# Side-chain requirements of a nanobody interface with ClpS

The target is the ATP-dependent Clp protease adaptor ClpS from Bacteroidota.

Target sequence: MKEKSKVHESIDSGKNKIWSLTLYNDDIHTFDYVIKALIEVCGHDFVQAEQCAFITHYKGRCQVRTGEREDLKPMKERLVVKELKAIIE

Starting nanobody, numbered sequentially along the chain: QVQLQESGGGLVQAGGSLRLSCAASGTIFRLYFFGWYRQAPGKERELVAGISSHSFALYADSVKSRFTISRDNAKNTVYLQMNSLKPEDTAVYYCAATTRFSKGFEYWGQGTQVTVSS

A model of the two together, with the target as the first chain:
């Protein structure tokens, strides 16, 4: 029970599932700060980072990466250290 | 700090076109993200188009393909080209600007009236 995520990953028939890392907007940061964070953490080029930041501003959220959960987890953690709201889903 | 002045509104028949302009002053234009909002009588203000500092544009579904937002960094001006206008587009149109990631926009113009007659 405590290891549901590990058990889920080890026995999940959907282990090829593509996960999403989603950024949510906040009331703290400038666009410049967010764009730099997306480039640094998620490997965006400037154009991609700016578009994701603006979509997040406009619609409230934006998917910024997809992939395996294990690849997304360190990215999420780095965004959270930068005080950004990010969720793997 | 940022001052925004809209122009180009007026009365137009359905199916016609207008181009709104938003002149910005008081700061570094190229760093700003801009939006056009509209507000019809008795309705909430709605964001109809937005443009990033590098000209990436987003649109509300109700105006998609009919409206085009653009910017001219040399003239410190944002435009809204409105084609195939409908009576439902009748509203006061506002230019807005921000550098902040937060929901909404920091600076607002006074608005310009657009009236589309049938």
């Amino acid at each position: 029970m405590k290891e549901k995520s590990k058990v889920h990953e080890s026995i999940d028939s959907g282990k090829n599932k593509i996960w999403s890392l989603t950024l949510y907007n906040d009331d703290i940061h400038t666009f410049d700060y967010v764009i730099k964070a997306l480039i640094e953490v998620c490997g965006h080029d400037f154009v991609q980072a700016e578009q994701c930041a603006f979509i997040t501003h406009y619609k409230g959220r934006c998917q910024v990466r997809t992939g395996e959960r294990e690849d997304l987890k360190p990215m999420k953690e780095r965004l959270v250290v930068k005080e950004l709201k990010a969720i793997i889903e | 700090q940022v001052q925004l002045q809209e122009s180009g509104g007026g009365l137009v028949q359905a199916g016609g076109s207008l181009r709104l302009s938003c002149a910005a002053s008081g700061t570094i234009f190229r760093l700003y993200f801009f939006g056009w909002y509209r507000q019809a009588p008795g309705k909430e203000r709605e964001l109809v188009a937005g443009i990033s500092s590098h000209s990436f544009a987003l649109y509300a579904d109700s105006v998609k393909s009919r409206f085009t937002i653009s910017r001219d960094n040399a003239k410190n001006t944002v435009y809204l080209q409105m084609n195939s206008l409908k009576p439902e587009d009748t509203a006061v149109y506002y230019c807005a600007a921000t550098t902040r990631f937060s929901k909404g926009f920091e600076y607002w113009g006074q608005g310009t009236q657009v009236t589309v007659s049938s």

All structures and binding changes described here are computational predictions, not measurements.

## The surface around target D26, E50 and F54

The first variant combines F34I and S102Y. Binder F34, in CDR1, only grazes target F54, while S102, in CDR3, rests against target D27 and hydrogen-bonds through its backbone to D26 and H57. Modelling suggests that the binder loses much of its affinity. No reliable pose emerges, and either substitution could be responsible, so the starting design remains the current lead.

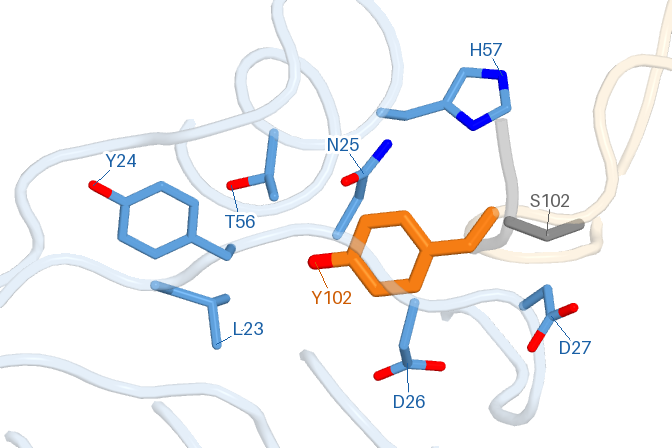
Close-up of S102Y near target D26, D27 and H57, with the old side chain in gray, the new one in orange and target residues in blue. These views use one predicted model apiece and draw its polar contacts as dashes; some don't hold up in repeat predictions, and the text doesn't count them.

S52Y replaces a CDR2 serine that hydrogen-bonds to target E50 and lies against F54. Predicted engagement of the target wanes sharply. The complex cannot be placed with confidence, perhaps because a tyrosine ring does not fit where a small hydroxyl reaches the glutamate.

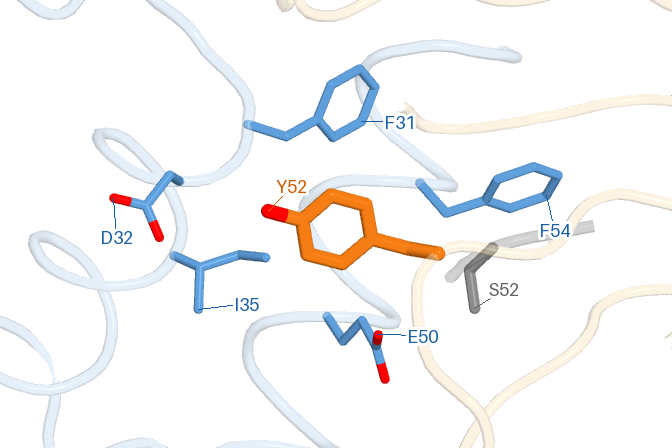
Close-up of S52Y near target F31, E50 and F54.

F33W and R100G are made together. Binder F33, in CDR1, contacts target F31, E50 and F54, and R100, in CDR3, brushes the target stretch from D27 to F31 as well as H57. The pair is predicted to impair binding severely. There is no dependable pose to inspect, but tryptophan could crowd the interface and glycine could loosen the loop.

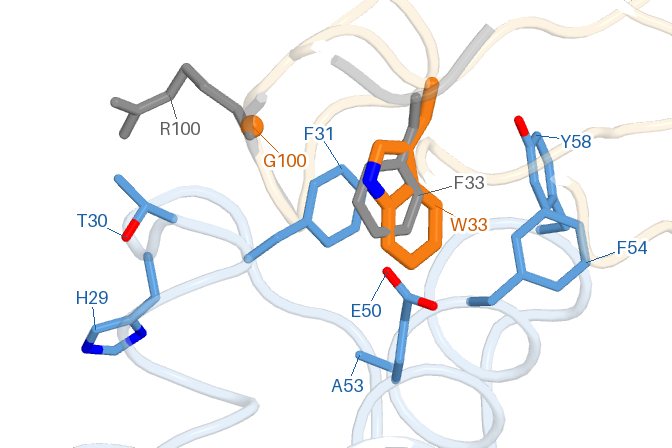
Close-up of F33W and R100G near target H29, T30, F31, E50 and F54.

S52N and S102L alter the serines that face target E50 and D26, respectively. The expected effect on affinity is strongly detrimental. The pose is again uncertain, and although the result would fit a shortage of room at position 52, it does not isolate that position.

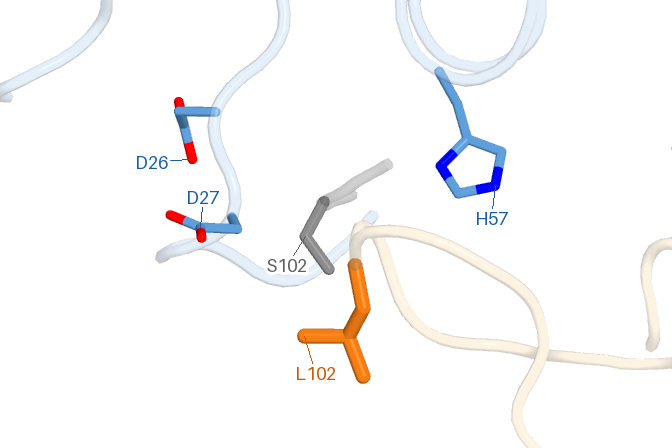
Close-up of S102L near target D26, D27 and H57.

The next variant pairs F56Q with T98W. Binder F56, in CDR2, covers target Q51, F54 and I55, whereas T98, in CDR3, lightly touches F31 and H57. Relative to the current lead, the predicted complex seems heavily disfavored. No credible arrangement is found, which may reflect lost hydrophobic cover, the bulk of tryptophan, or both. The starting design is still the current lead.

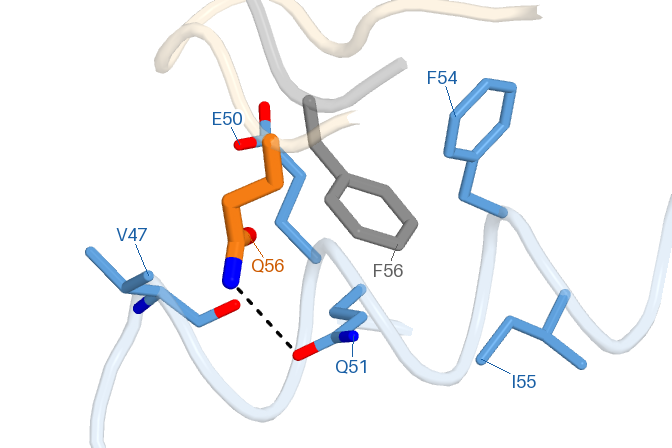
Close-up of F56Q near target Q51, F54 and I55.

## Target H57 and the CDR2 contacts

F105Y adds a hydroxyl to a CDR3 ring that leans on target H57. Modelling suggests that the binder gains affinity, and this variant becomes the current lead. Y105 keeps the ring contact and also hydrogen-bonds to the histidine. The likely benefit is a new polar interaction at no cost in packing.

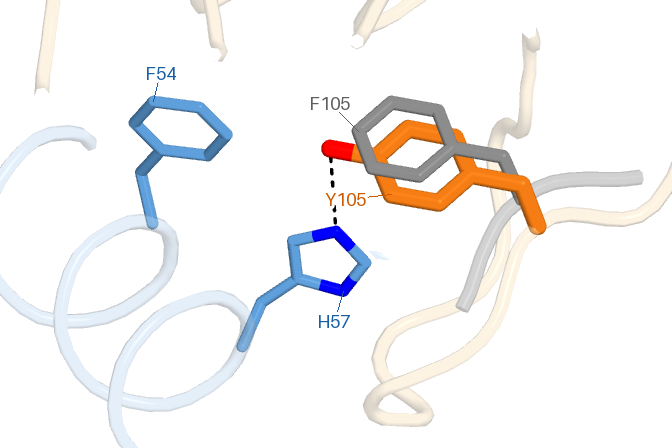
Close-up of F105Y near target F54 and H57.

S53R and F101I follow. Binder S53, in CDR2, hydrogen-bonds to target E50. F101, in CDR3, sits among target L23, Y24, N25, F31, V34, A53 and T56, with backbone hydrogen bonds to H29 and H57. Engagement is predicted to intensify, and both substitutions are carried forward.

R53 forms salt bridges with target D32 and E50, although binder S52 and the H54 backbone give up their bonds to E50. I101 keeps the backbone bonds, withdraws from L23 and Y24, and now lies against D26, H29 and H57. A positive charge should suit the acidic patch, and isoleucine may fit its pocket well, but their contributions cannot be separated.

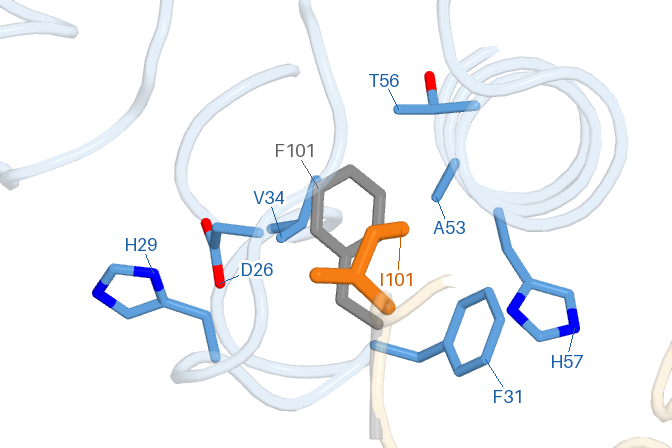
Close-up of F101I near target D26, H29, F31, V34, A53, T56 and H57.

F56L and Y105Q remove the binder ring over target Q51, F54 and I55 and the ring bonded to H57. Together they are expected to weaken binding greatly, and neither is kept. L56 no longer reaches I55, and Q105 bonds to the backbone of target D27 instead of H57. Contacts also shift around target Y58 and binder I101, suggesting that the interface resettles less favorably without these rings.

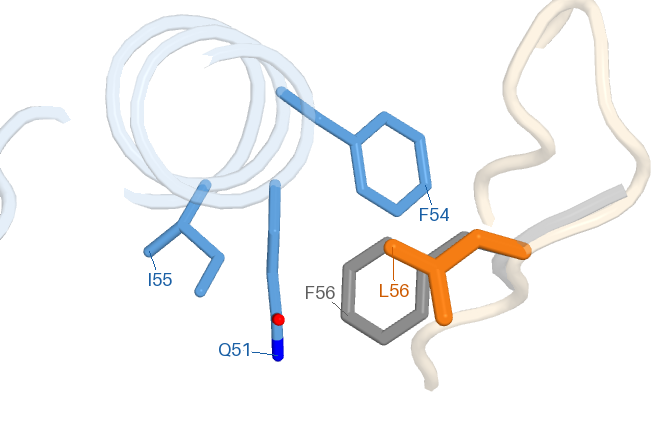
Close-up of F56L near target Q51, F54 and I55.

## The CDR3 loop

I101Y places an aromatic residue in the pocket that isoleucine occupies, bordered by target N25, D26, H29, F31, V34, A53, T56 and H57. The expected effect on affinity is detrimental. Tyrosine retains most of these contacts and adds T30, but binder R100 and S102 lose their hydrogen bonds to the backbones of target I28 and D26. The larger side chain may displace its neighbors in the loop.

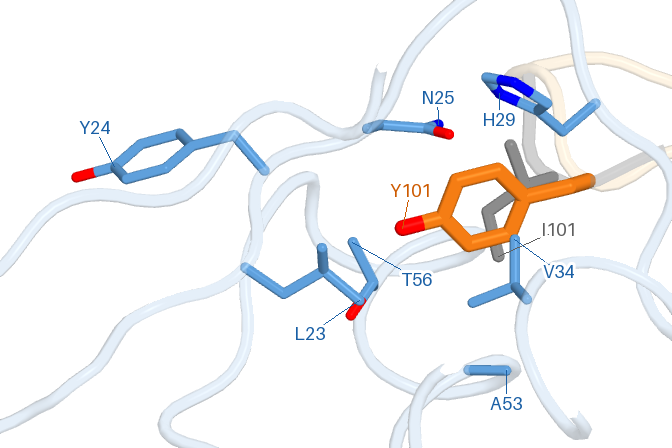
Close-up of I101Y near target L23, Y24, N25, H29, V34, A53 and T56.

R100Y and I101P change both the arginine bonded to the target I28 backbone and the isoleucine in the pocket. Compared with the current lead, complex formation appears strongly disfavored in the prediction. No trustworthy pose results. Proline lacks a backbone amide hydrogen and could disrupt the bond to target H29, though R100Y may also contribute.

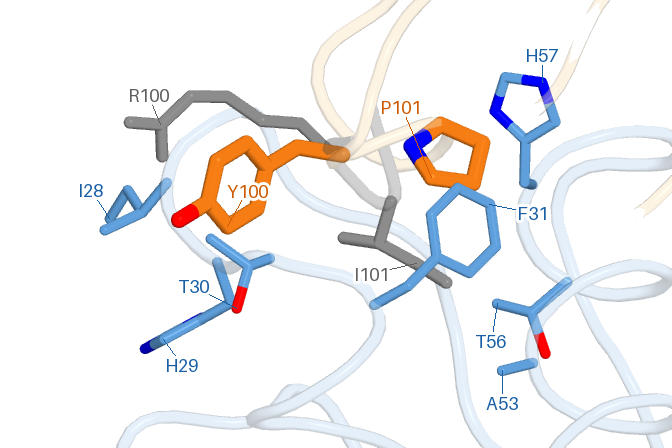
Close-up of I101P and R100Y near target I28, H29, F31 and H57, with the variant laid onto the earlier design's pose.

I101L exchanges the same pocket residue, lying against target F31 and V34, for its isomer. The modelled binder loses affinity, so isoleucine stays. Leucine preserves the backbone bonds but no longer nestles against target D26, H29 or H57. Considered with the tyrosine result, this suggests that shape matters here as well as hydrophobicity.

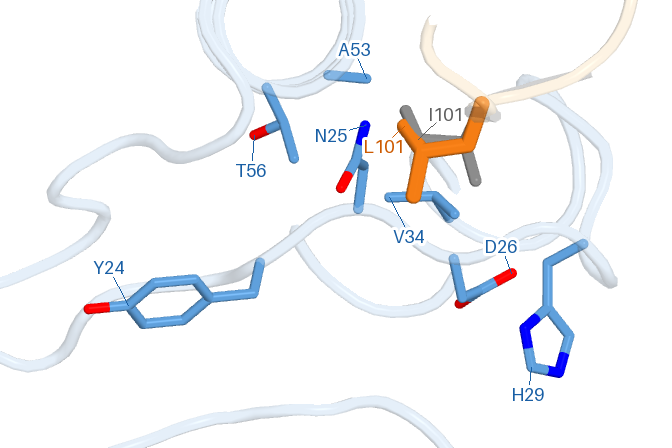
Close-up of I101L near target N25, D26, H29, V34, A53 and T56.

Y105L puts an aliphatic side chain in place of the tyrosine that touches and hydrogen-bonds to target H57. Predicted engagement falls steeply, and the current lead stands. Leucine finds no stable contact, binder A60 loses its backbone bond to target Y58, and I101 parts from N25 and D26. The tyrosine may therefore help to position the wider interface.

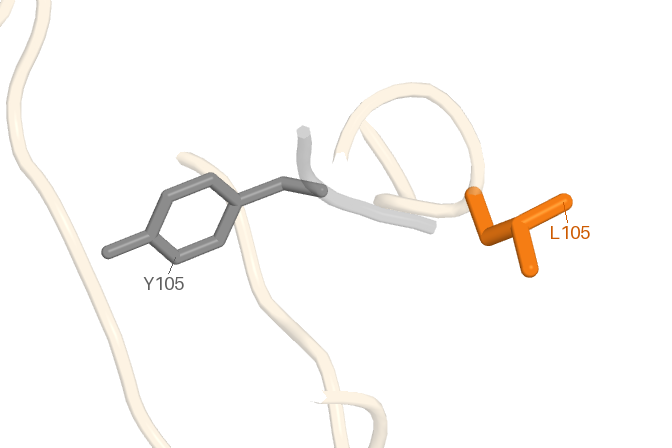
Close-up of Y105L, with the old binder laid onto the new pose.

## CDR1 and the flanks of CDR3

F33A trims the CDR1 ring that contacts target F31, E50 and F54. It is predicted to improve binding, and the variant becomes the current lead. Alanine still touches F31 and F54, while binder S52 regains its hydrogen bond to E50. R53 settles against F31 and trades its salt bridge with E50 for a backbone hydrogen bond. Although H54 loses its hydrogen bond to E50 and I101 some contact with H29, the freed space may let CDR2 sit more comfortably. This reading also fits the earlier variant containing F33W.

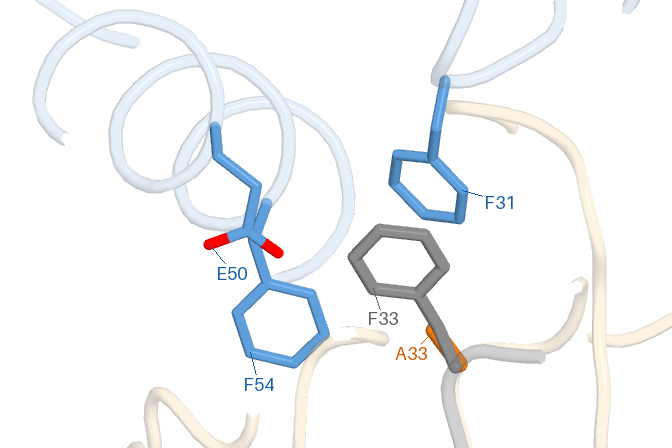
Close-up of F33A near target F31, E50 and F54.

S102K lengthens the residue that lies beside target D27 and bonds through its backbone to D26 and H57. No appreciable effect on affinity is expected, and serine is retained. Lysine makes the same contacts and forms no salt bridge with either aspartate. The position probably contributes mainly through its backbone, although the paired variants leave tolerance of tyrosine and leucine unresolved.

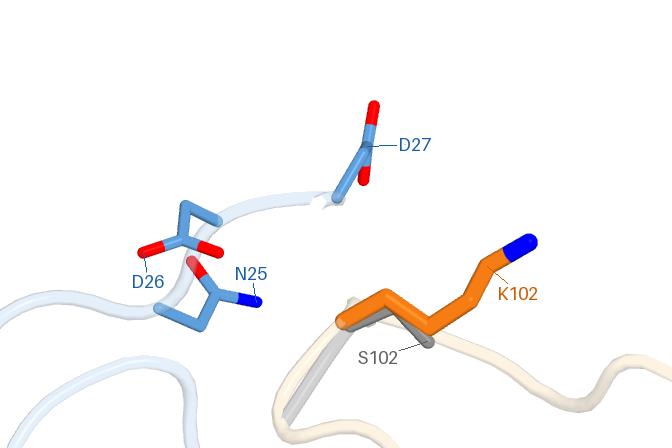
Close-up of S102K near target N25, D26 and D27.

Y105S keeps a hydroxyl but removes the ring that meets target H57. Against the current lead, it seems to disfavor the modelled complex greatly and is discarded. Serine makes no lasting contact, binder R53 loses its contacts with target F31 and E50, and the binder rearranges around Y58. A hydroxyl apparently helps only when a ring carries it to the histidine.

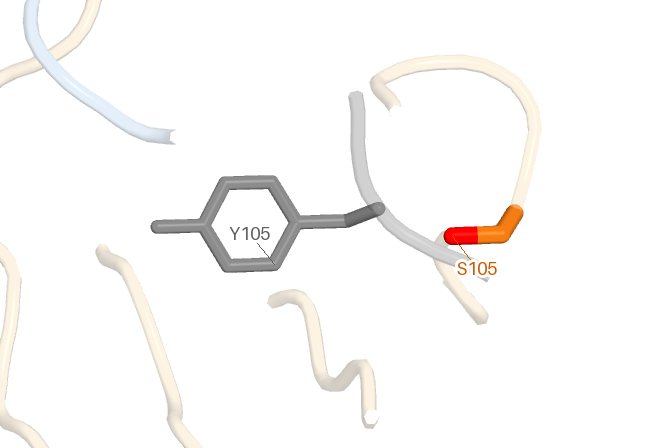
Close-up of Y105S, with the old binder laid onto the new pose.

T99S removes a methyl group from a CDR3 residue whose backbone pairs with that of target F31. Modelling suggests that the binder retains about the same affinity, and the current lead is unchanged. The hydrogen bond persists, as expected for an interaction that does not involve the side chain.

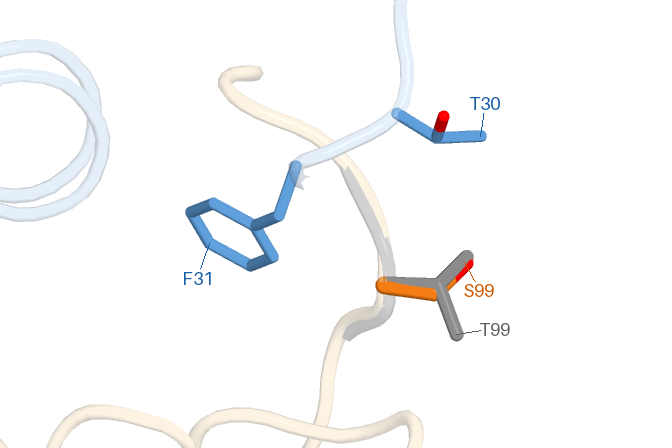
Close-up of T99S near target T30 and F31.

## The interface as a whole

The best design carries F33A, S53R, F101I and F105Y. Its interface is modelled with confidence, and it is predicted to bind far better than the starting nanobody.

Final sequence: QVQLQESGGGLVQAGGSLRLSCAASGTIFRLYAFGWYRQAPGKERELVAGISRHSFALYADSVKSRFTISRDNAKNTVYLQMNSLKPEDTAVYYCAATTRISKGYEYWGQGTQVTVSS

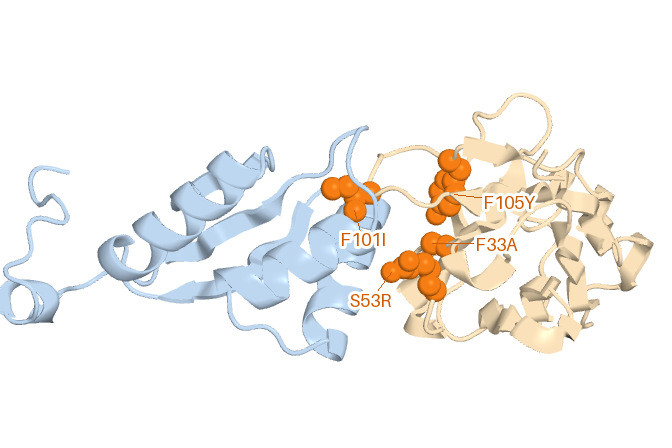
The whole final complex, with the target in pale blue, the binder in pale orange and side chains that differ from the start as orange spheres.

The predictions favor a CDR3 whose backbone at positions 99, 101 and 102 hydrogen-bonds to target F31, H29, D26 and H57. Conservative change at 99 and lysine at 102 are tolerated without gain. Position 101 prefers isoleucine to leucine or tyrosine beside target F31 and V34, and position 105 prefers an aromatic ring against H57, ideally tyrosine.

Near target D32 and E50, the favored arrangement is alanine at binder position 33, serine at 52 and arginine at 53, although the arginine is never tested alone. Binder F56 and L58 provide hydrophobic cover for target F54 and I55, with L58 and framework L47 meeting Y58. The predictions argue against bulk at 33 or 52 and against losing the ring at 105. Less certainly, because the evidence comes from paired substitutions, they also discourage replacing F56 or placing proline at 101.